# Antibody Fv variants against the molybdopterin converting factor small subunit

The target was the small subunit of molybdopterin converting factor from Actinomycetes.

Target sequence: MELTVRYFAGARAAAGRAEETVPAGRSLDELTDHLATRHGERLAKVLTVASFLVDGVTCHDRQAPLPAGATIDVLPPFAGG

Starting Fv, numbered sequentially along each chain: VH: QVQLQESGPGLVKPSETLSLTCTVSGFSLSDHYSHWVRQAPGKGLEWLGVILLSGRTYYNTPFTSRLTISVDTSKNQFSLKLSSVTAADTAVYYCARAEDDGFDHWGQGTLVTVSS VL: EIVLTQSPDFQSVTPKEKVTITCRASQSVSDFLHWYQQKPDQSPKLLIKEASELVSGIPSRFSGSGSGTDFTLTINSLEAEDAATYYCQQNFYRPPTFGQGTKLEIK

Structure prediction before any mutation:
């Protein structure tokens, strides 16, 4: 099953879209490397500081395999305002 | 403004190692990485590989045993080494960069000829 | 890996004519399809990104369309300076791959 990546706030601006799909079988590290290859340096920098939700749950283990068909939310740090 | 410049020997003997350098300017090296692409004379473009900000490398499958891409932050340079070259490796070699999407920054290219 | 097949391989064209170049992917690449122009002895130049987004500084006579497997680059009124080889490129899958190229010459 493909993964769905959803981008919020500054991550959406850096990706140039609200969401996209990627092939299954990736960890967060592998996912971010794939997106960096696909998009480039602007998104890659955001991904180094973002928080991630995997099916709505905070993910801290960047090496563990992501569940098949998972939705990954990319949440950049928020500056109050 | 981002600029990329390839440099290295234009002639390499068969079985030796092709070694090229890409010098990047216009941004901090910590925010840069390089893709390498080549084009044999009269042929199309072939992606070779990339070194990412994490330091991880990804190489196109035919080159996984022969290709090394690395970065030297003290020299503001990325490098490519391709071992055990043959005449089939004769090409113009480019370093290229994706800032947003697609390869939007290219070096001028350098021709490397593999010949005895 | 994803094979991109361009048509035609070569076309001799008259200035001010409309030119259409196609790129077909061996499987869907969504809209992650980019177009480049390469003039003799020059590096490639990005024209269109993500199937249809014109890159800043590229003349408006260039446009792109398509998604999935079938993509088109159009030059609506050819100029003499548009004589070049054109490549499509996908980066939906790793490794990124390029089409074989389409060479345009002026009659």

All structures were modeled, and every effect on binding is a prediction rather than a measurement.

## Round 1: heavy A98V

Heavy A98V outperformed the starting design in silico and became the baseline. In CDR-H3, alanine had made a backbone hydrogen bond with target E41, whereas valine packed against target H39 and G40. Its branched side chain probably filled space that a methyl group left open. Heavy H35, L53 and D100 also gained contacts with target T37, K45 and H39, respectively, while heavy E99 lost its backbone bond to target R42 and light F32 its packing against target H39.

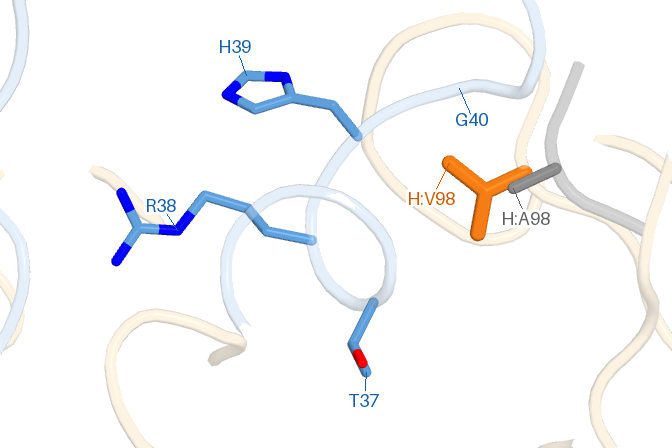
Heavy A98V is shown with the old side chain in gray, the new one in orange, and target T37, R38, H39 and G40 in blue. Throughout, dashed lines are the polar contacts of just the one model drawn; the text counts only contacts that most of the models share.

## Round 2: heavy E99Q

Heavy E99Q underperformed the baseline in silico and was dropped. This CDR-H3 glutamate had only grazed target G40 and E41. Glutamine formed a backbone hydrogen bond with target R42, but heavy L53 lost its packing against target K45. The negative charge may have been useful near R42 even without a salt bridge.

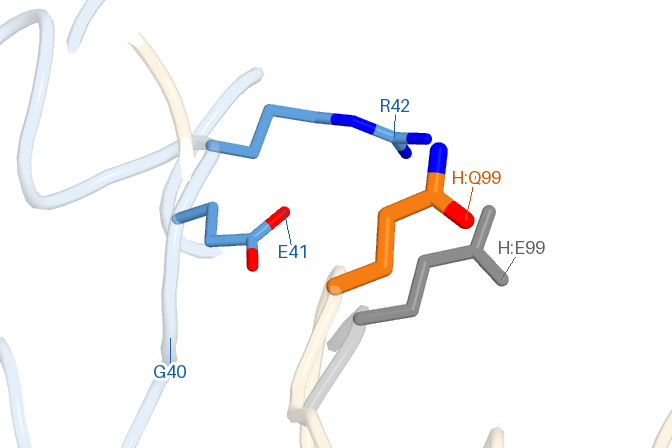
Heavy E99Q is shown beside target G40, E41 and R42.

## Round 3: light F92L

With light F92L, the design underperformed by a wide margin in silico. The CDR-L3 phenylalanine had rested against target E2, T21 and P23 while its backbone bonded to target H34 and R38. Leucine kept only the bond to H34, and heavy-chain contacts were both gained and lost. A broad aromatic ring appeared to cover this patch better than a smaller aliphatic group.

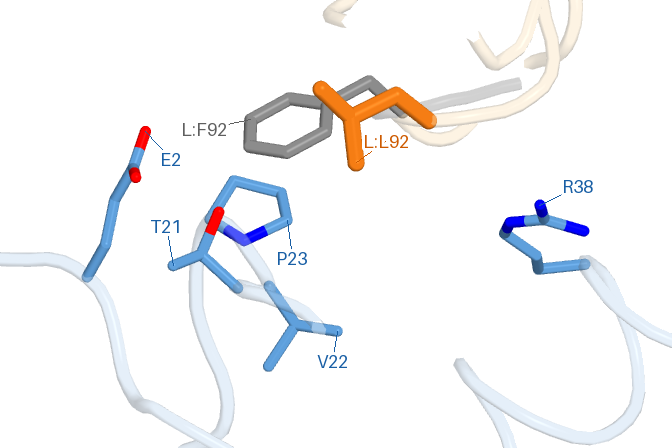
Light F92L is shown with target E2, T21, V22, P23 and R38.

## Round 4: heavy Y58N

The heavy Y58N variant underperformed in silico and was set aside. Tyrosine in CDR-H2 had both packed against and hydrogen-bonded to target D33. The shorter asparagine bonded to target T37 instead, and light R94 gained packing against target H34. These contacts apparently did not make up for releasing D33.

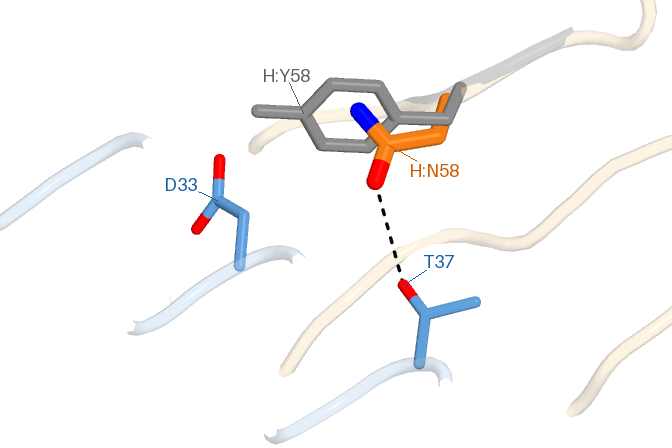
Heavy Y58N appears next to target D33 and T37.

## Round 5: heavy L52H

Heavy L52H strongly underperformed the baseline in silico. The CDR-H2 leucine had lain against D33 and A36 on a target helix. A rigid, polar imidazole may fit that surface poorly, but the variant could not be placed reliably, so its contacts were unknown.

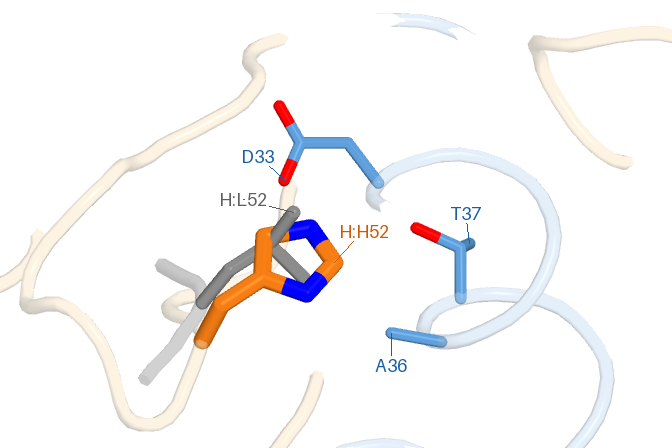
Heavy L52H is drawn with target D33, A36 and T37.

## Round 6: heavy S54T

Heavy S54T roughly matched the baseline in silico and was not adopted. Serine in CDR-H2 had only brushed target D33, and threonine made no consistent target contact. Although heavy H35 lost its packing against target T37, the result suggested a peripheral position where an extra methyl group mattered little.

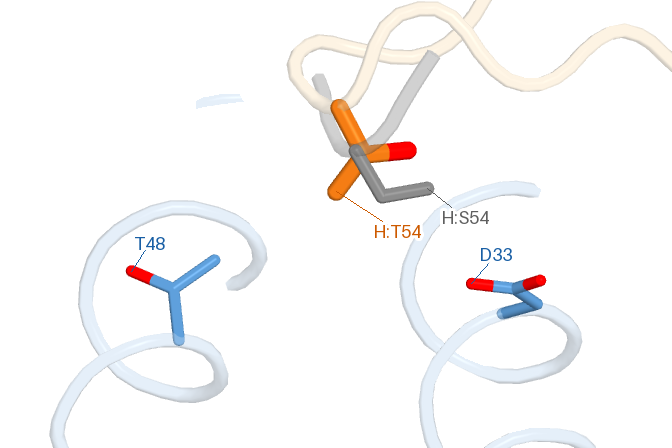
Heavy S54T is shown with target D33 and T48.

## Round 7: heavy Y33A/L52G

The double mutation heavy Y33A/L52G underperformed severely in silico. In CDR-H1, Y33 had hydrogen-bonded to the backbone of target A36 and packed against A36, E41 and A44, while heavy L52 had covered target D33 and A36. Truncating both left no dependable binding geometry. Lost packing was a plausible cause, but the share of each mutation could not be separated.

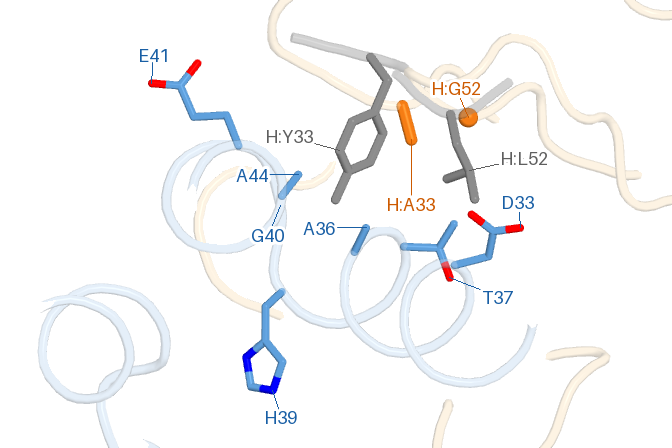
Heavy Y33A/L52G is shown with target D33, A36, T37, H39, G40, E41 and A44.

## Round 8: light R94K

Light R94K underperformed in silico, so arginine stayed. This CDR-L3 residue had made only glancing contact with target D33, H34 and T37, and lysine likewise skimmed H34 and T37. Heavy L53 lost its packing against target K45, but the contacts offered no clear explanation.

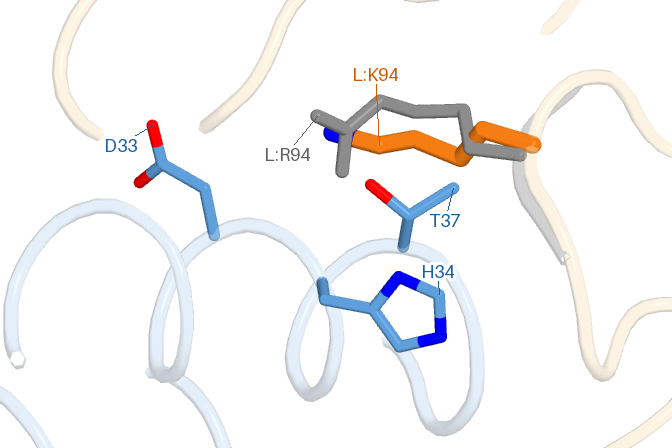
Light R94K appears beside target D33, H34 and T37.

## Round 9: light F92Y

With light F92Y, the design outperformed the baseline in silico, and the mutation was carried forward. Tyrosine preserved the packing against target T21 and P23 and the backbone bonds to target H34 and R38. It also formed hydrogen bonds with target E2 and T21, which phenylalanine had merely packed against. The gain probably came from a hydroxyl that engaged these polar neighbors while the ring kept its place.

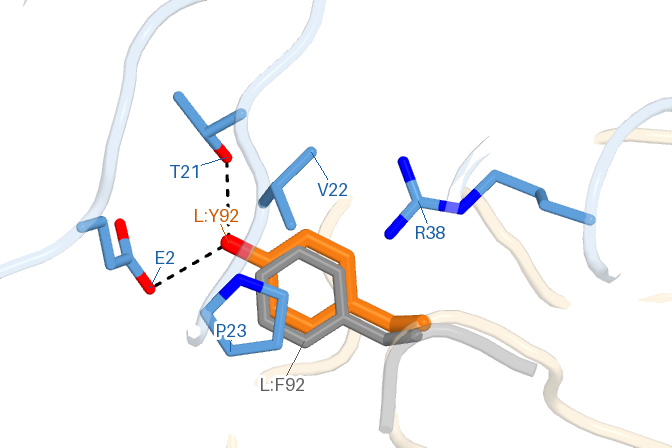
Light F92Y is shown with target E2, T21, V22, P23 and R38.

## Round 10: heavy S34L/light N91A

Together, heavy S34L/light N91A outperformed in silico and formed the new baseline. Heavy position 34, in CDR-H1, had no persistent target contact as serine or leucine. In CDR-L3, alanine gave up the asparagine side chain's bond to the backbone of target R38, kept its own backbone bond and packed against that residue.

Nearby in CDR-H1, heavy D31 gained a backbone bond to target K45, and heavy H32 and Y33 gained contacts with target E41. Heavy L53 and V98 lost some packing. Leucine may have adjusted the loop from within, but neither mutation was tested alone.

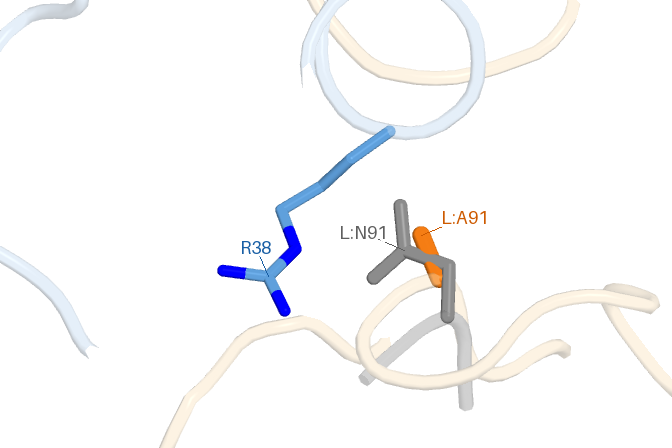
Light N91A is drawn with target R38.

## Round 11: light F32R

Light F32R greatly underperformed the baseline in silico. The CDR-L1 phenylalanine had packed among target R17, E20, R38 and H39, whereas the arginine variant had no reliable placement. Replacing a flat ring with a positive charge near R17 and R38 probably cost packing and added repulsion.

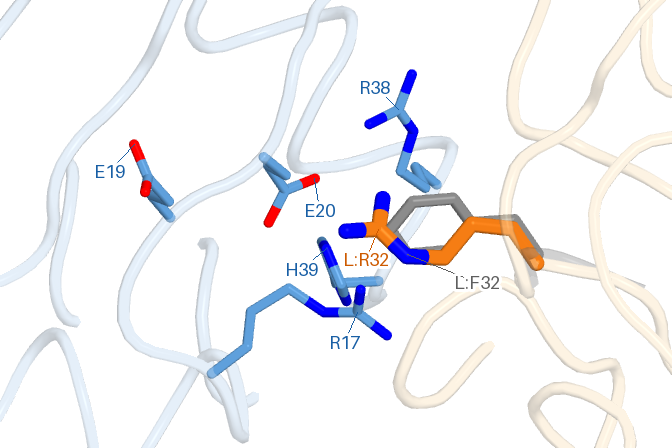
Light F32R is superimposed on the baseline pose, with target R17, E19, E20, R38 and H39.

## Round 12: light F32Y/Y93L

Light F32Y/Y93L performed about as well as the baseline in silico and was not retained. Light Y32 kept most of the ring's packing and added hydrogen bonds to target R17, E20 and R38. In CDR-L3, leucine packed against target P23 as tyrosine had. Light R94 gained a bond to target T37, but light A91 and Y92 lost bonds to target R38 and T21, respectively, and heavy D101 lost packing against target H39. Gains and losses may have canceled.

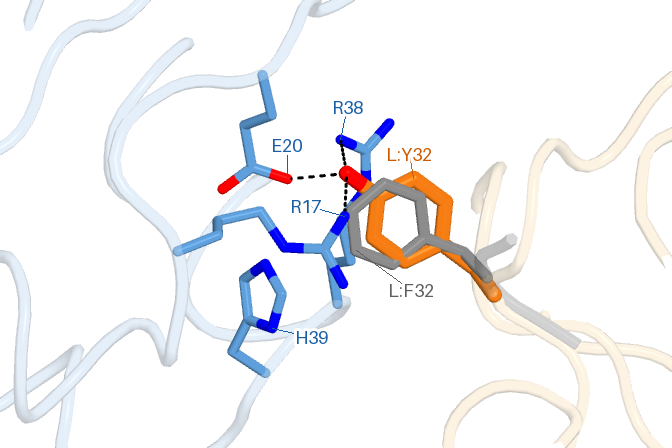
Light F32Y is shown among target R17, E20, R38 and H39.

## Round 13: heavy L52K

The heavy L52K variant underperformed by a large margin in silico. Lysine exchanged leucine's packing against target D33 and A36 for a salt bridge with D33. The Fv shifted on the target, heavy Y33 lost its bonds to the backbone of target A36 and G40, and heavy D31 lost its bond to target K45. Complementary charge apparently could not replace a close nonpolar fit.

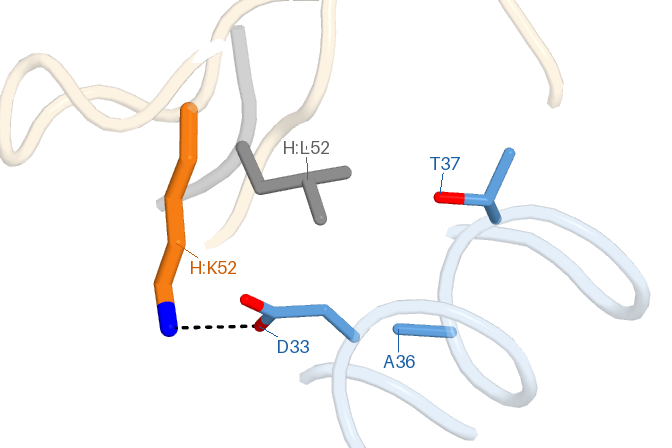
Heavy L52K appears with target D33, A36 and T37.

## Round 14: heavy L52Q

In silico, heavy L52Q underperformed heavily. Glutamine still packed against target D33 and hydrogen-bonded to its backbone and to target T37, but leucine's contact with target A36 was gone. Heavy D31 also lost its bond to target K45, and heavy R56 its packing against target D33. Alongside the histidine and lysine results, this suggested that the site favored hydrophobic shape over added polar bonds.

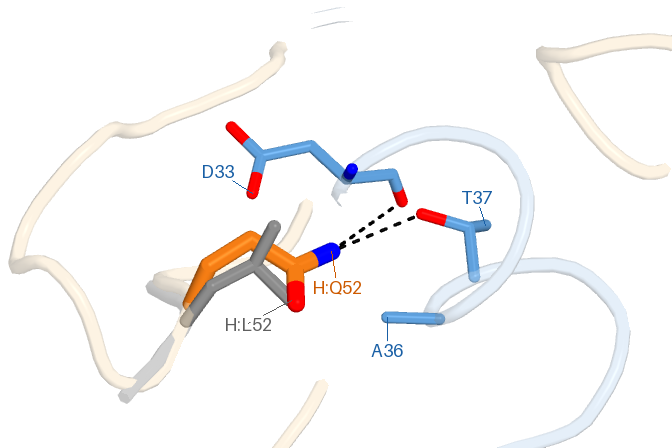
Heavy L52Q is shown beside target D33, A36 and T37.

## Round 15: light F32Y

On its own, light F32Y was about level with the baseline in silico, and phenylalanine was kept. Tyrosine retained the packing against target R17, E20, R38 and H39 and added hydrogen bonds to R17 and E20. Light A91 lost its backbone bond to target R38, and heavy R56 its packing against target D33. The ring seemed to matter here, with no net benefit from the hydroxyl.

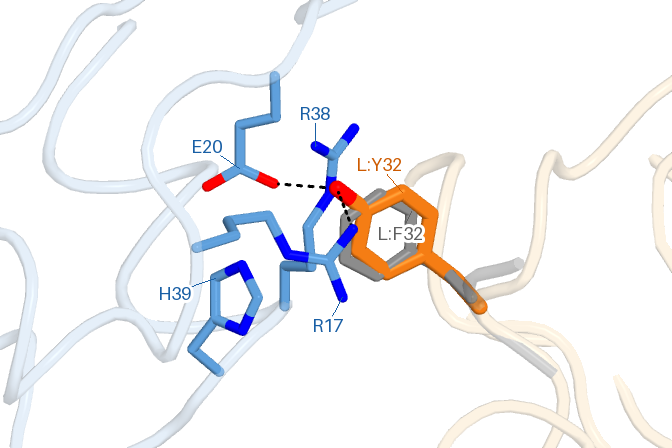
Light F32Y is drawn with target R17, E20, R38 and H39.

## Round 16: heavy R56H/light Y92L

Combining heavy R56H/light Y92L gave a design that underperformed sharply in silico. In CDR-H2, R56 had packed against and formed salt bridges with target D29 and D33, while light Y92 had engaged target E2, T21, P23, H34 and R38. The variant's placement was too uncertain to assign contacts. A largely neutral histidine would be expected to lose the salt bridges, but leucine at light 92 had already been costly in round 3, so the effect of R56H remained unresolved.

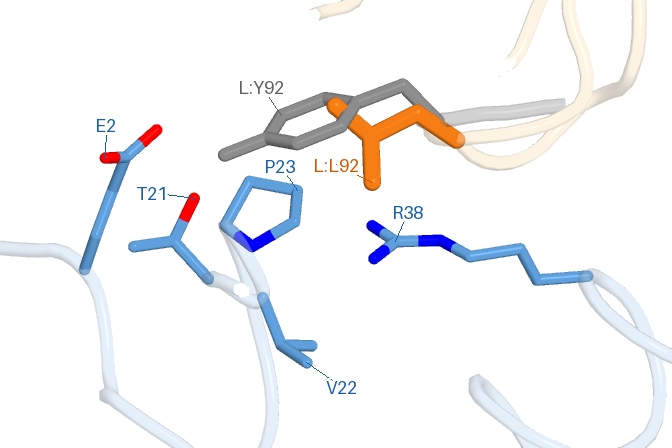
Light Y92L is overlaid on the baseline pose, with target E2, T21, V22, P23 and R38.

## Round 17: light Y93S

Light Y93S strongly underperformed in silico. Tyrosine had packed against target P23, and the serine variant yielded no trustworthy complex. Since leucine had been tolerated alongside light F32Y, this position probably needed nonpolar bulk against the proline more than an aromatic ring as such.

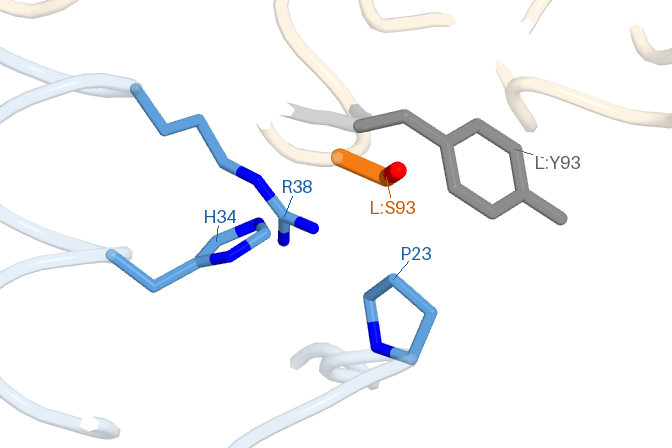
Light Y93S is superimposed on the baseline pose, with target P23, H34 and R38.

## Best design and predicted preferences

The best design came from round 10 and carried heavy S34L/A98V and light N91A/F92Y. It far outperformed the starting Fv in silico, and its interface was predicted with confidence.

Final Fv: VH: QVQLQESGPGLVKPSETLSLTCTVSGFSLSDHYLHWVRQAPGKGLEWLGVILLSGRTYYNTPFTSRLTISVDTSKNQFSLKLSSVTAADTAVYYCARVEDDGFDHWGQGTLVTVSS VL: EIVLTQSPDFQSVTPKEKVTITCRASQSVSDFLHWYQQKPDQSPKLLIKEASELVSGIPSRFSGSGSGTDFTLTINSLEAEDAATYYCQQAYYRPPTFGQGTKLEIK

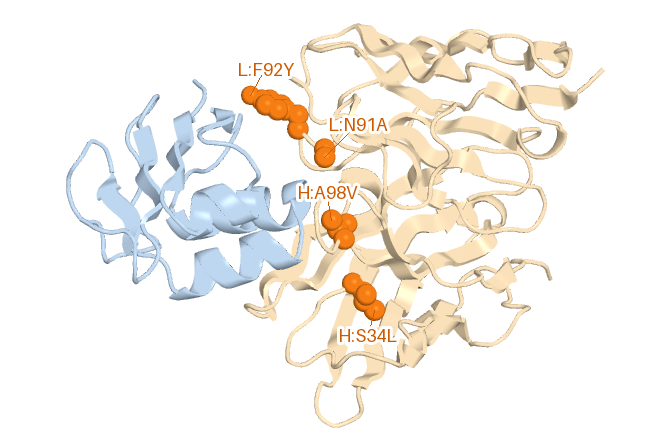
The final complex is shown with the target in pale blue, the Fv in pale orange, and side chains that differ from the start as orange spheres.

The predictions favored a binder that covered the largely helical target stretch from D29 to K45 with closely fitting side chains. On the heavy chain, this meant leucine at 52 against target D33 and A36, tyrosine at 58 against target D33, and valine at 98 against target G40. Heavy Y33 bonded to the target backbone, though it was never varied alone. Modeled salt bridges joined heavy R56 to target D29 and D33, heavy R97 to target E41, heavy D100 to target R42, and light D31 and E50 to target R17.

On the light chain, the predictions favored an aromatic ring at 32, tyrosine at 92 to reach target E2 and T21, and a bulky hydrophobic group at 93 against target P23. Light A91 and heavy L34 were supported only as a pair. The predictions disfavored polar or charged residues at heavy 52, arginine at light 32, leucine at light 92 and serine at light 93, as well as the conservative mutations heavy E99Q and light R94K. New polar bonds were best placed where existing packing survived, and even there they did not always improve predicted binding.